The binder covered a patch of a thioredoxin-dependent peroxiredoxin from the Parcubacteria group, made of two helical stretches, the loops beside them and the edge of a strand. The surface mixed exposed methionine, leucine and proline with polar and charged side chains.

Target sequence: MIGNPAPDFALKDQAGKLRSLSDWRGSWIVLYFYPKDMTSGCTLEAQEFRDHEYELDDLGAEVVGVSADSVKSHKDFCDNQNLAFTLLSDPDGEVCRMYDVWREKNVFGAKTAGIERTTFLIDPEGKIAKLYSNVKPMGHAMKVIEDIKGLEKKVN

Starting design, a 65-residue minibinder: MTELFFQGEDYYDDFSREQKRTLTRNLIKALEKLLRKAKRNGESKERIREIEEDLKETKRMLRAL

Computed backbone of the complex, before any changes:
Amino acid sequence: MIGNPAPDFALKDQAGKLRSLSDWRGSWIVLYFYPKDMTSGCTLEAQEFRDHEYELDDLGAEVVGVSADSVKSHKDFCDNQNLAFTLLSDPDGEVCRMYDVWREKNVFGAKTAGIERTTFLIDPEGKIAKLYSNVKPMGHAMKVIEDIKGLEKKVN
Amino acid sequence: MTELFFQGEDYYDDFSREQKRTLTRNLIKALEKLLRKAKRNGESKERIREIEEDLKETKRMLRAL
Repeated sequence: MIGNPAPDFALKDQAGKLRSLSDWRGSWIVLYFYPKDMTSGCTLEAQEFRDHEYELDDLGAEVVGVSADSVKSHKDFCDNQNLAFTLLSDPDGEVCRMYDVWREKNVFGAKTAGIERTTFLIDPEGKIAKLYSNVKPMGHAMKVIEDIKGLEKKVN
Repeated sequence: MTELFFQGEDYYDDFSREQKRTLTRNLIKALEKLLRKAKRNGESKERIREIEEDLKETKRMLRAL
């Protein structure tokens, strides 16, 4: 996936507006997949991106979160946590499977499924520049910011 | 329909037990506020049930800390 065009898709944001990945052409895109709204890890991760909002904006980077929660859940999460960036609803898990972040497990003989916390850093040309697997929320936003800065120096 | 899982609580292995409890209590407060708003606004029974289940699970996690 690294070095290749990021697969395009269309999903509704927290306002119910249909968004596609190409809407952010010309920007860095921090496309992050997270398990579930209003949980401790996902709230912390969202807060860290929110708290670095100005630095991300200065870099020309857009934060775009994806989970299987509904549009309404995303709206509530954004209102509750004062999140200004985009959350996209993937209730069928189609985009999560496209990006290979959907996990299935056997737990006590029952099949379960969920989203592995994963970030794709997508450059302004729409190519995947970096992949962060099994993300721990703490410090993640700062690491992504540092990596964008490093990648911009290499291009120049 | 298979219920969604997320890699859960290991994100805070470096947090003290007290810090974990504080984060979880704050989330409980946020969910309680959301539930009151949803009921006051007459949101769907399905949405209210979703919030109630999230709140129940979060309280269970606090008791386990």

All structures and outcomes here came from a model's predictions, and none was measured at the bench. The binder had a long N-terminal loop followed by two helices. Each round edited the reference, meaning the best design so far, and was compared with it.

## Round 1

Phe5→Trp + Ala30→Ser scored above the starting design. In the binder's loop, Phe5 had only grazed the target's Pro35 and nearby strand, whereas Trp5 packed against target Lys36. On the first helix, Ala30 had brushed the target's Met38 and Asn80, and Ser30 made a backbone hydrogen bond to Asn80. Either firmer contact could have helped, and both edits entered the reference.

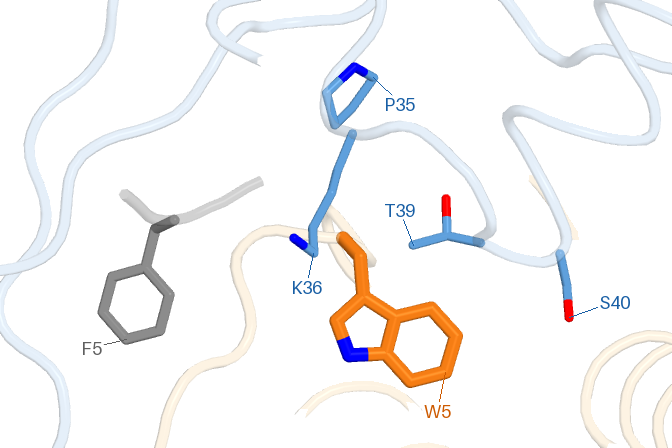
Phe5→Trp near target Pro35, Lys36, Thr39 and Ser40, with the old binder overlaid on the new pose, the old side chain gray, the new one orange and target residues blue. Each close-up shows one of several predicted models, with close polar atoms joined by dashes; the description keeps to bonds found in a majority of the models.

## Round 2

Trp5→Tyr + Asp10→Tyr was predicted to be harmful. Tyr5 gave up the packing on target Lys36 and only skimmed Lys105, while Tyr10 had nothing to replace Asp10's backbone hydrogen bond to target Lys136. The pose shifted, taking the binder's Tyr11 off target Gly41 and Pro137. The reference stood.

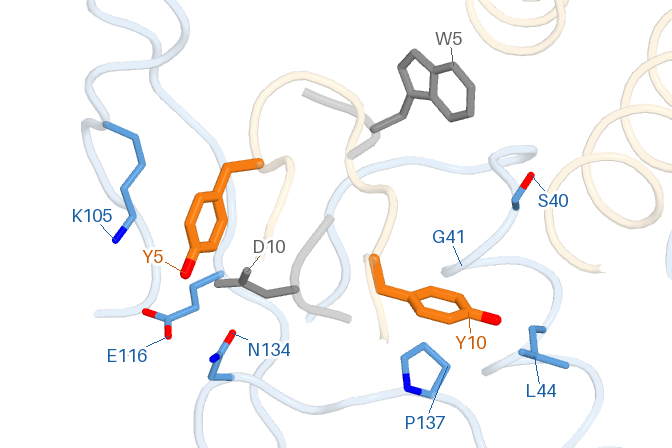
Trp5→Tyr + Asp10→Tyr with target Ser40, Gly41, Lys105 and Pro137, the old binder overlaid on the new pose.

## Round 3

Arg47→Gln left the design far less likely to bind, by the model. From the second helix, Arg47 had lain against the target's Lys72 and Ser73 and formed a salt bridge with Asp76. Glutamine is shorter and uncharged, and the variant could not be placed reliably, suggesting that this bridge helped hold the binder in position.

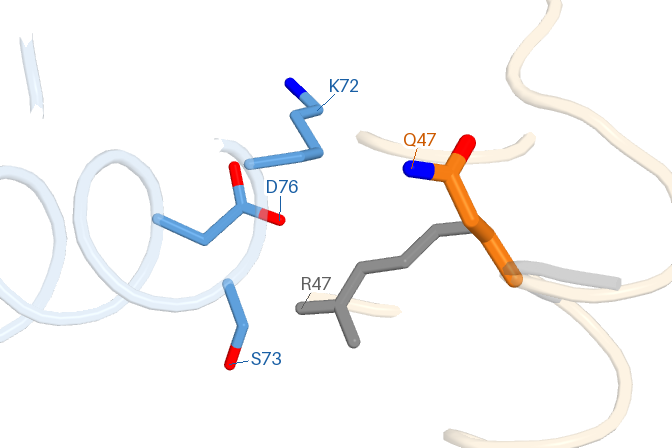
Arg47→Gln by target Lys72, Ser73 and Asp76, the variant overlaid on the earlier pose.

## Round 4

Phe15→Met was expected to give a stronger binder, and became the reference. At this loop position, Phe15 had packed on target Leu44, while Met15 reached both Leu44 and Met138, perhaps because a flexible chain fitted this hydrophobic pair better than a rigid ring. As the pose shifted, the binder's Asp10 gained a salt bridge with target Arg117 and a hydrogen bond to the Gly41 backbone. Binder Leu23 also settled against target Ser40, although binder Tyr11 lost some packing.

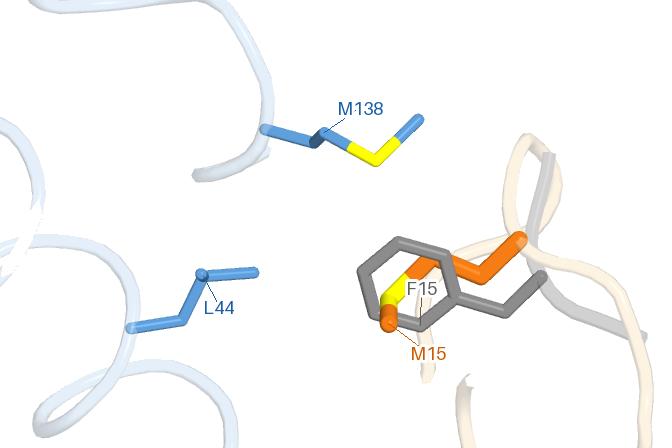
Phe15→Met beside target Leu44 and Met138.

## Round 5

Trp5→Phe + Arg47→Tyr scored far below the reference. Trp5, by then resting on the target's Ala68, Trp102 and Gly114, gave way to a smaller ring packing only on Thr112. Tyr47 offered target Asp76 a hydrogen bond in place of the salt bridge. The pose moved, and binder Asp10 lost both of its recent bonds.

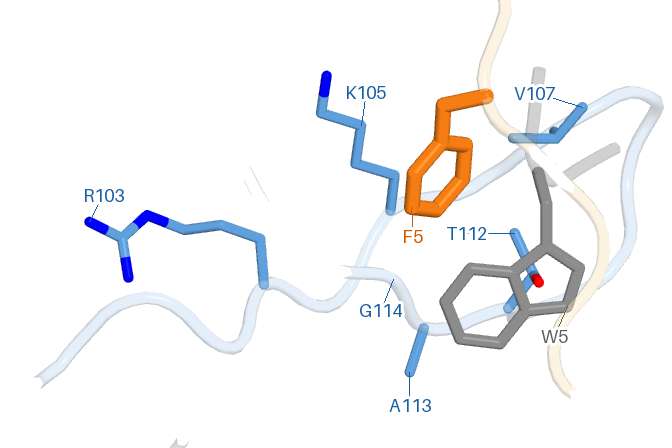
Trp5→Phe near target Thr112, Ala113 and Gly114, the old binder overlaid on the new pose.

## Round 6

Met15→Glu was predicted to be very harmful. Glu15 made no lasting contact where methionine had covered the target's Leu44 and Met138, probably because a carboxylate is costly to bury against hydrophobic side chains. In the shifted pose, binder Leu4 left target Thr112, and binder Asp10 let go of target Gly41 and Arg117.

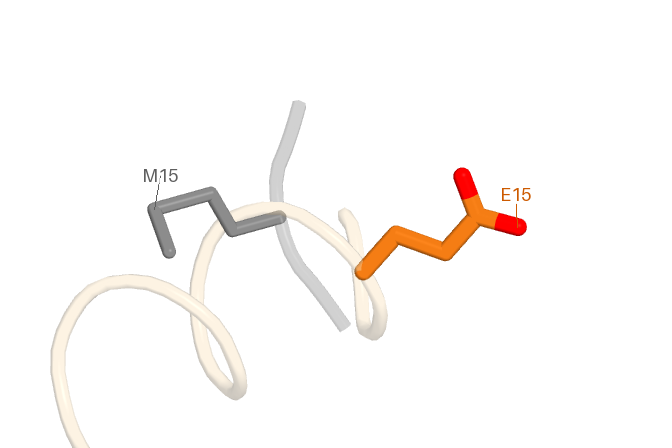
Met15→Glu, the old binder overlaid on the new pose, with no target residue near enough to draw.

## Round 7

With Leu27→Ala + Leu34→Met, the model expected a much weaker binder. These first-helix leucines had packed on the target, Leu27 across Met38, Thr39 and Ser40, and Leu34 against Asp76. No dependable pose emerged for the variant. Alanine may have left a gap at position 27, but the two edits were not separated.

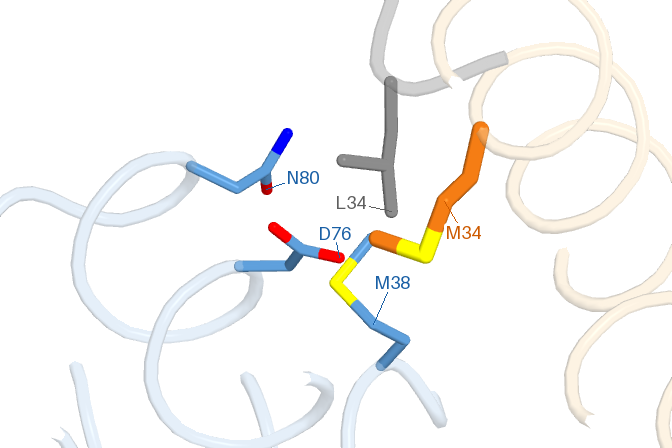
Leu34→Met with target Met38, Asp76 and Asn80.

## Round 8

Leu4→Phe + Leu23→Phe scored well below the reference. In the loop, Phe4 lost leucine's packing on target Thr112. On the first helix, Phe23 kept the target's Ser40 and Leu44 and added Thr43. The extra bulk may have displaced other parts of the binder, since Asp10 lost its bonds to target Gly41 and Arg117, and Ser30 its hydrogen bond to target Gln81.

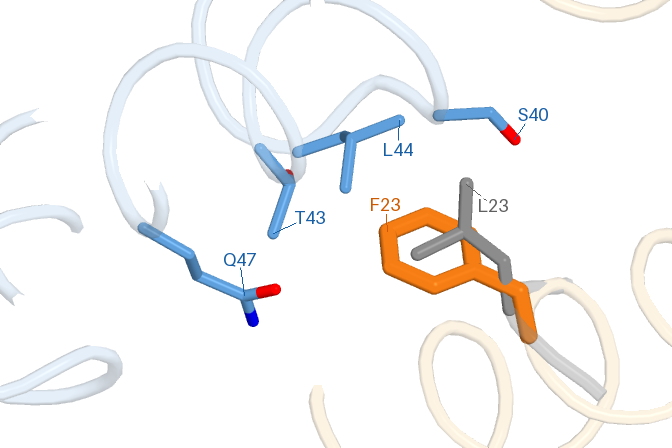
Leu23→Phe among target Ser40, Thr43, Leu44 and Gln47.

## Round 9

Phe6→Leu + Gln7→Pro made binding less likely, by the model. Pro7 packed on target Pro35 where glutamine had found no regular partner, but Leu6 lost the ring's contact with target Thr39. Proline restricts the backbone and may have reshaped the loop: the pose shifted and the salt bridge from binder Asp10 to target Arg117 broke.

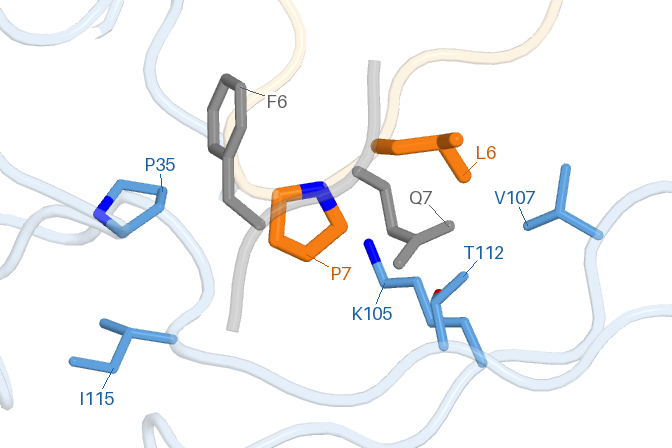
Phe6→Leu + Gln7→Pro near target Pro35, Thr112 and Ile115, the old binder overlaid on the new pose.

## Round 10

Glu43→Asp was predicted to be helpful and was carried forward. In the loop between the helices, both acids formed a salt bridge with target Lys72 and sat near the like charge of Asp76, so their own contacts did not explain the gain. The shorter chain may have let the helices seat better, as binder Leu34 gained packing on target Met38 and binder Arg47 on Lys72, though binder Leu4 left Thr112.

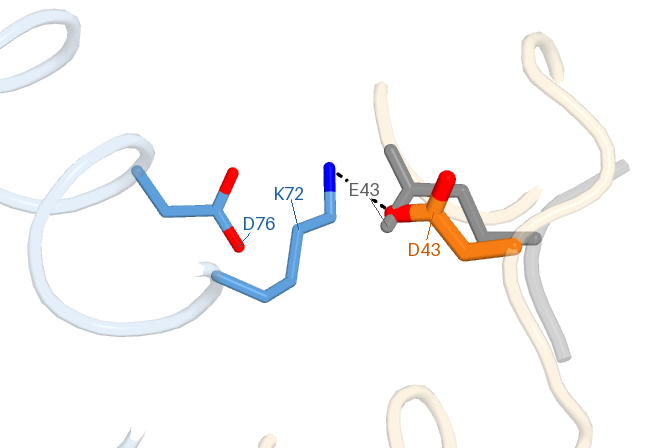
Glu43→Asp beside target Lys72 and Asp76.

## Round 11

Gly8→Phe + Glu9→Asp scored far below the reference. Neither loop position had held a steady contact before. Phe8 now packed on target Phe108 and Asp9 hydrogen-bonded to target Ser40, but in a different pose. Losing glycine's flexibility may have made the earlier arrangement harder to reach.

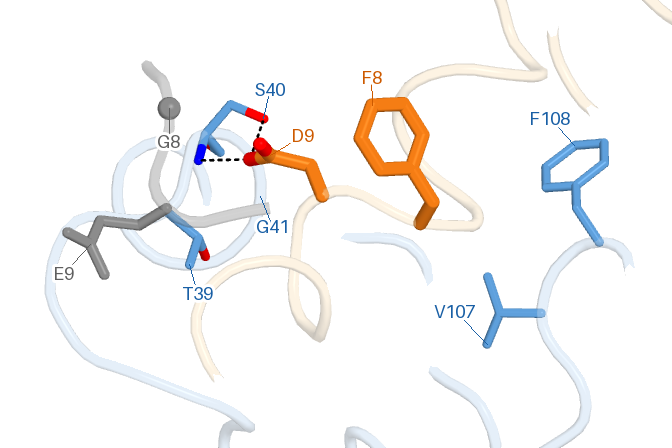
Gly8→Phe + Glu9→Asp with target Ser40, Val107 and Phe108, the old binder overlaid on the new pose.

## Round 12

Arg47→Ala was expected to make a much weaker binder. Alanine kept neither the packing on the target's Lys72 and Ser73 nor the salt bridge to Asp76, and the pose shifted. As with glutamine, the likely cause was the loss of both reach and charge.

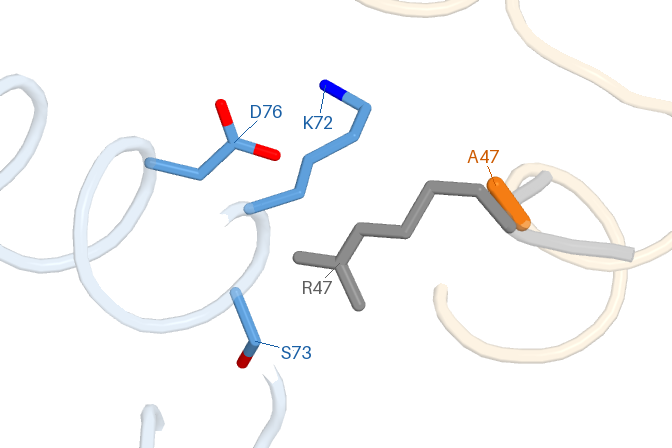
Arg47→Ala with target Lys72, Ser73 and Asp76.

## Round 13

Leu27→Val + Arg47→His was predicted to do considerable harm. The shorter Val27 stayed on the target's Thr39 and Ser40 and added Thr43, but lost Met38. His47, probably mostly neutral, packed on target Lys72 and made only a hydrogen bond to Asp76. Either loss could have contributed.

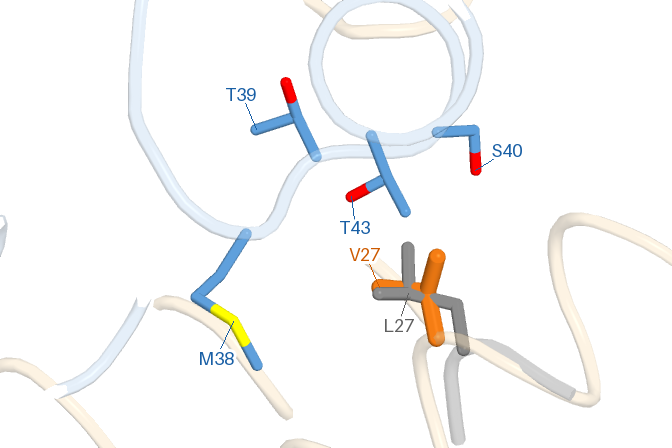
Leu27→Val among target Met38, Thr39, Ser40 and Thr43.

## Round 14

Gly8→Phe + Arg47→Tyr was far less likely to bind, by the model. Phe8 again found target Phe108 in a different pose, and Tyr47 kept none of arginine's contacts. Both variants carrying Phe8 had relocated, hinting that the ring encouraged another placement.

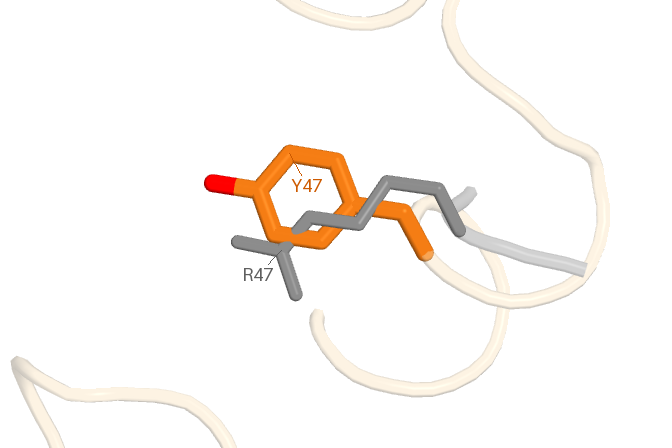
Arg47→Tyr, the old binder overlaid on the new pose, with no target residue within drawing range.

## Round 15

Lys37→Arg scored about level with the reference, which was retained. On the first helix, Lys37 had formed a salt bridge with target Asp79, which Arg37 only grazed. That bridge apparently contributed little, as is common for exposed ion pairs.

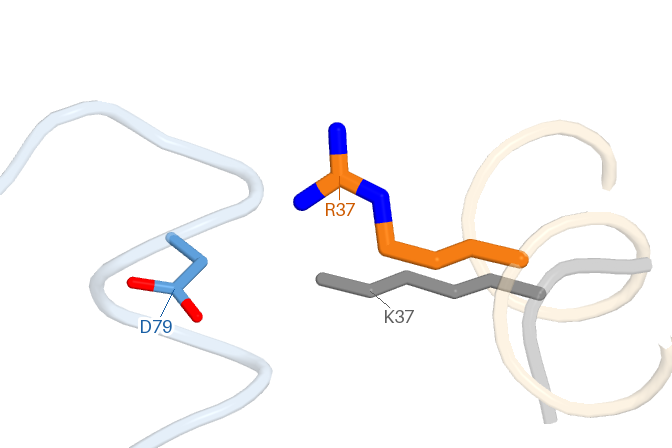
Lys37→Arg next to target Asp79.

## Round 16

For Leu34→Ile + Arg47→Tyr, the prediction was a much weaker binder. Ile34 kept leucine's packing on the target's Met38 and Asp76 and added Asn80. Tyr47 lay against target Lys72, Ser73 and Asp76, with a hydrogen bond replacing the salt bridge. Even a new bridge from binder Glu50 to target Lys36 did not compensate.

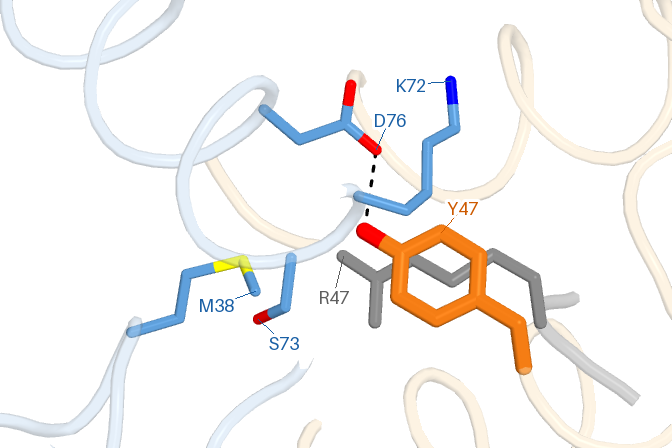
Arg47→Tyr with target Met38, Lys72, Ser73 and Asp76.

## Round 17

Arg47→Tyr alone scored below the reference. Tyrosine preserved the packing on the target's Lys72 and Ser73 and hydrogen-bonded to Asp76, which pointed to the missing charge as the cost. The drop was smaller than with glutamine or alanine, perhaps because the ring still filled the site. It was also smaller than in round 16, suggesting that Ile34 had added harm there.

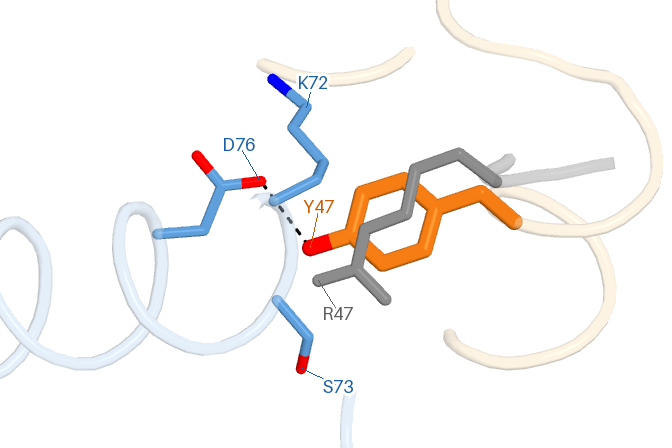
Arg47→Tyr against target Lys72, Ser73 and Asp76.

## Round 18

Tyr11→Gly + Tyr12→Ile was more likely to bind, by the model, and became the reference. Tyr11 had packed on and hydrogen-bonded to target Ser40, while Tyr12 had hydrogen-bonded to target Arg117 and packed on Lys136 and Pro137. Their replacements touched the target only lightly, so the contacts did not account for the gain. A less crowded, more flexible loop was one possible reason.

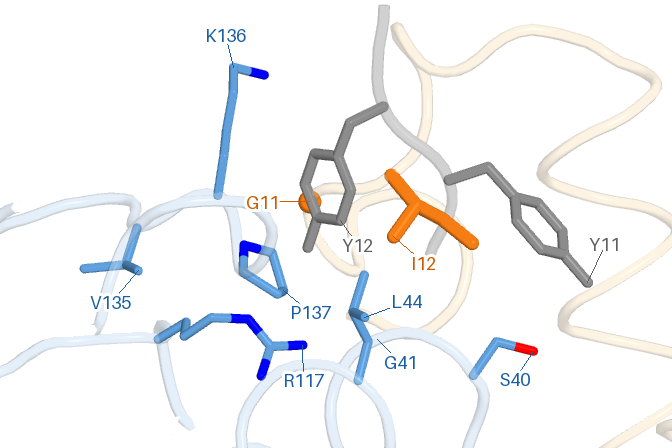
Tyr11→Gly + Tyr12→Ile near target Ser40, Leu44, Arg117, Lys136 and Pro137.

## Round 19

Thr2→Ile + Lys37→Arg was predicted to be harmless but no better, and was not kept. Near the N-terminus, Ile2 packed on target Ala113 but lost threonine's contact with Thr112. Arg37 again gave up the salt bridge to target Asp79, while binder Asp10 gained a hydrogen bond to target Thr39.

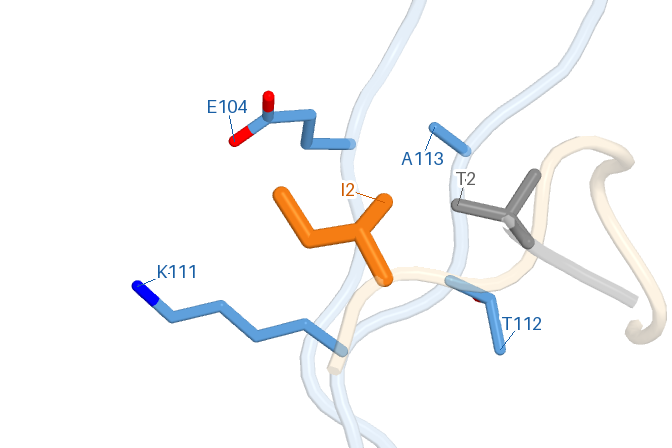
Thr2→Ile by target Lys111, Thr112 and Ala113, the old binder overlaid on the new pose.

## The final design

The best design came from round 18 and carried Phe5→Trp + Tyr11→Gly + Tyr12→Ile + Phe15→Met + Ala30→Ser + Glu43→Asp. It scored far above the start, and its interface was predicted with confidence.

Final sequence: MTELWFQGEDGIDDMSREQKRTLTRNLIKSLEKLLRKAKRNGDSKERIREIEEDLKETKRMLRAL

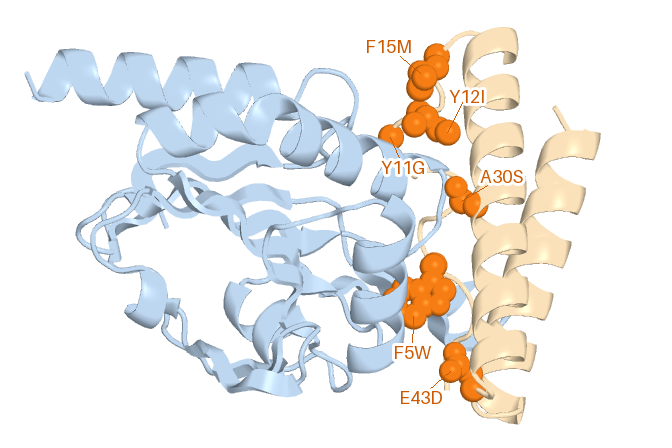
The whole final complex, with the target pale blue, the binder pale orange and side chains that differ from the start as orange spheres.

## What the predictions favored

The clearest preference was for a long, positive side chain at binder position 47, lying along the target's Lys72 and Ser73 and pairing with Asp76. Nearby, aspartate suited position 43 better than glutamate opposite target Lys72. Position 15 favored a flexible hydrophobic residue, methionine, over the target's Leu44 and Met138.

Other preferences were less certain, resting on paired edits or contacts alone. In the loop, Trp5 lay on the target's Ala113 and Gly114, and Asp10 bound Arg117 and the Gly41 backbone. On the first helix, Leu27 and Leu31 covered target Met38, Leu34 rested on Asp76, and Ser30 hydrogen-bonded to Asn80 and Gln81. Asp54, on the second helix, paired with target Lys36. The tyrosines at binder positions 11 and 12 were dispensable, and position 37 accepted lysine or arginine.

The predictions argued against removing the charge at position 47 or placing an acid at 15. More tentatively, they disfavored shrinking Leu27, replacing Gly8 with an aromatic ring, and making edits that pulled Asp10 away from target Arg117, even when new contacts appeared elsewhere.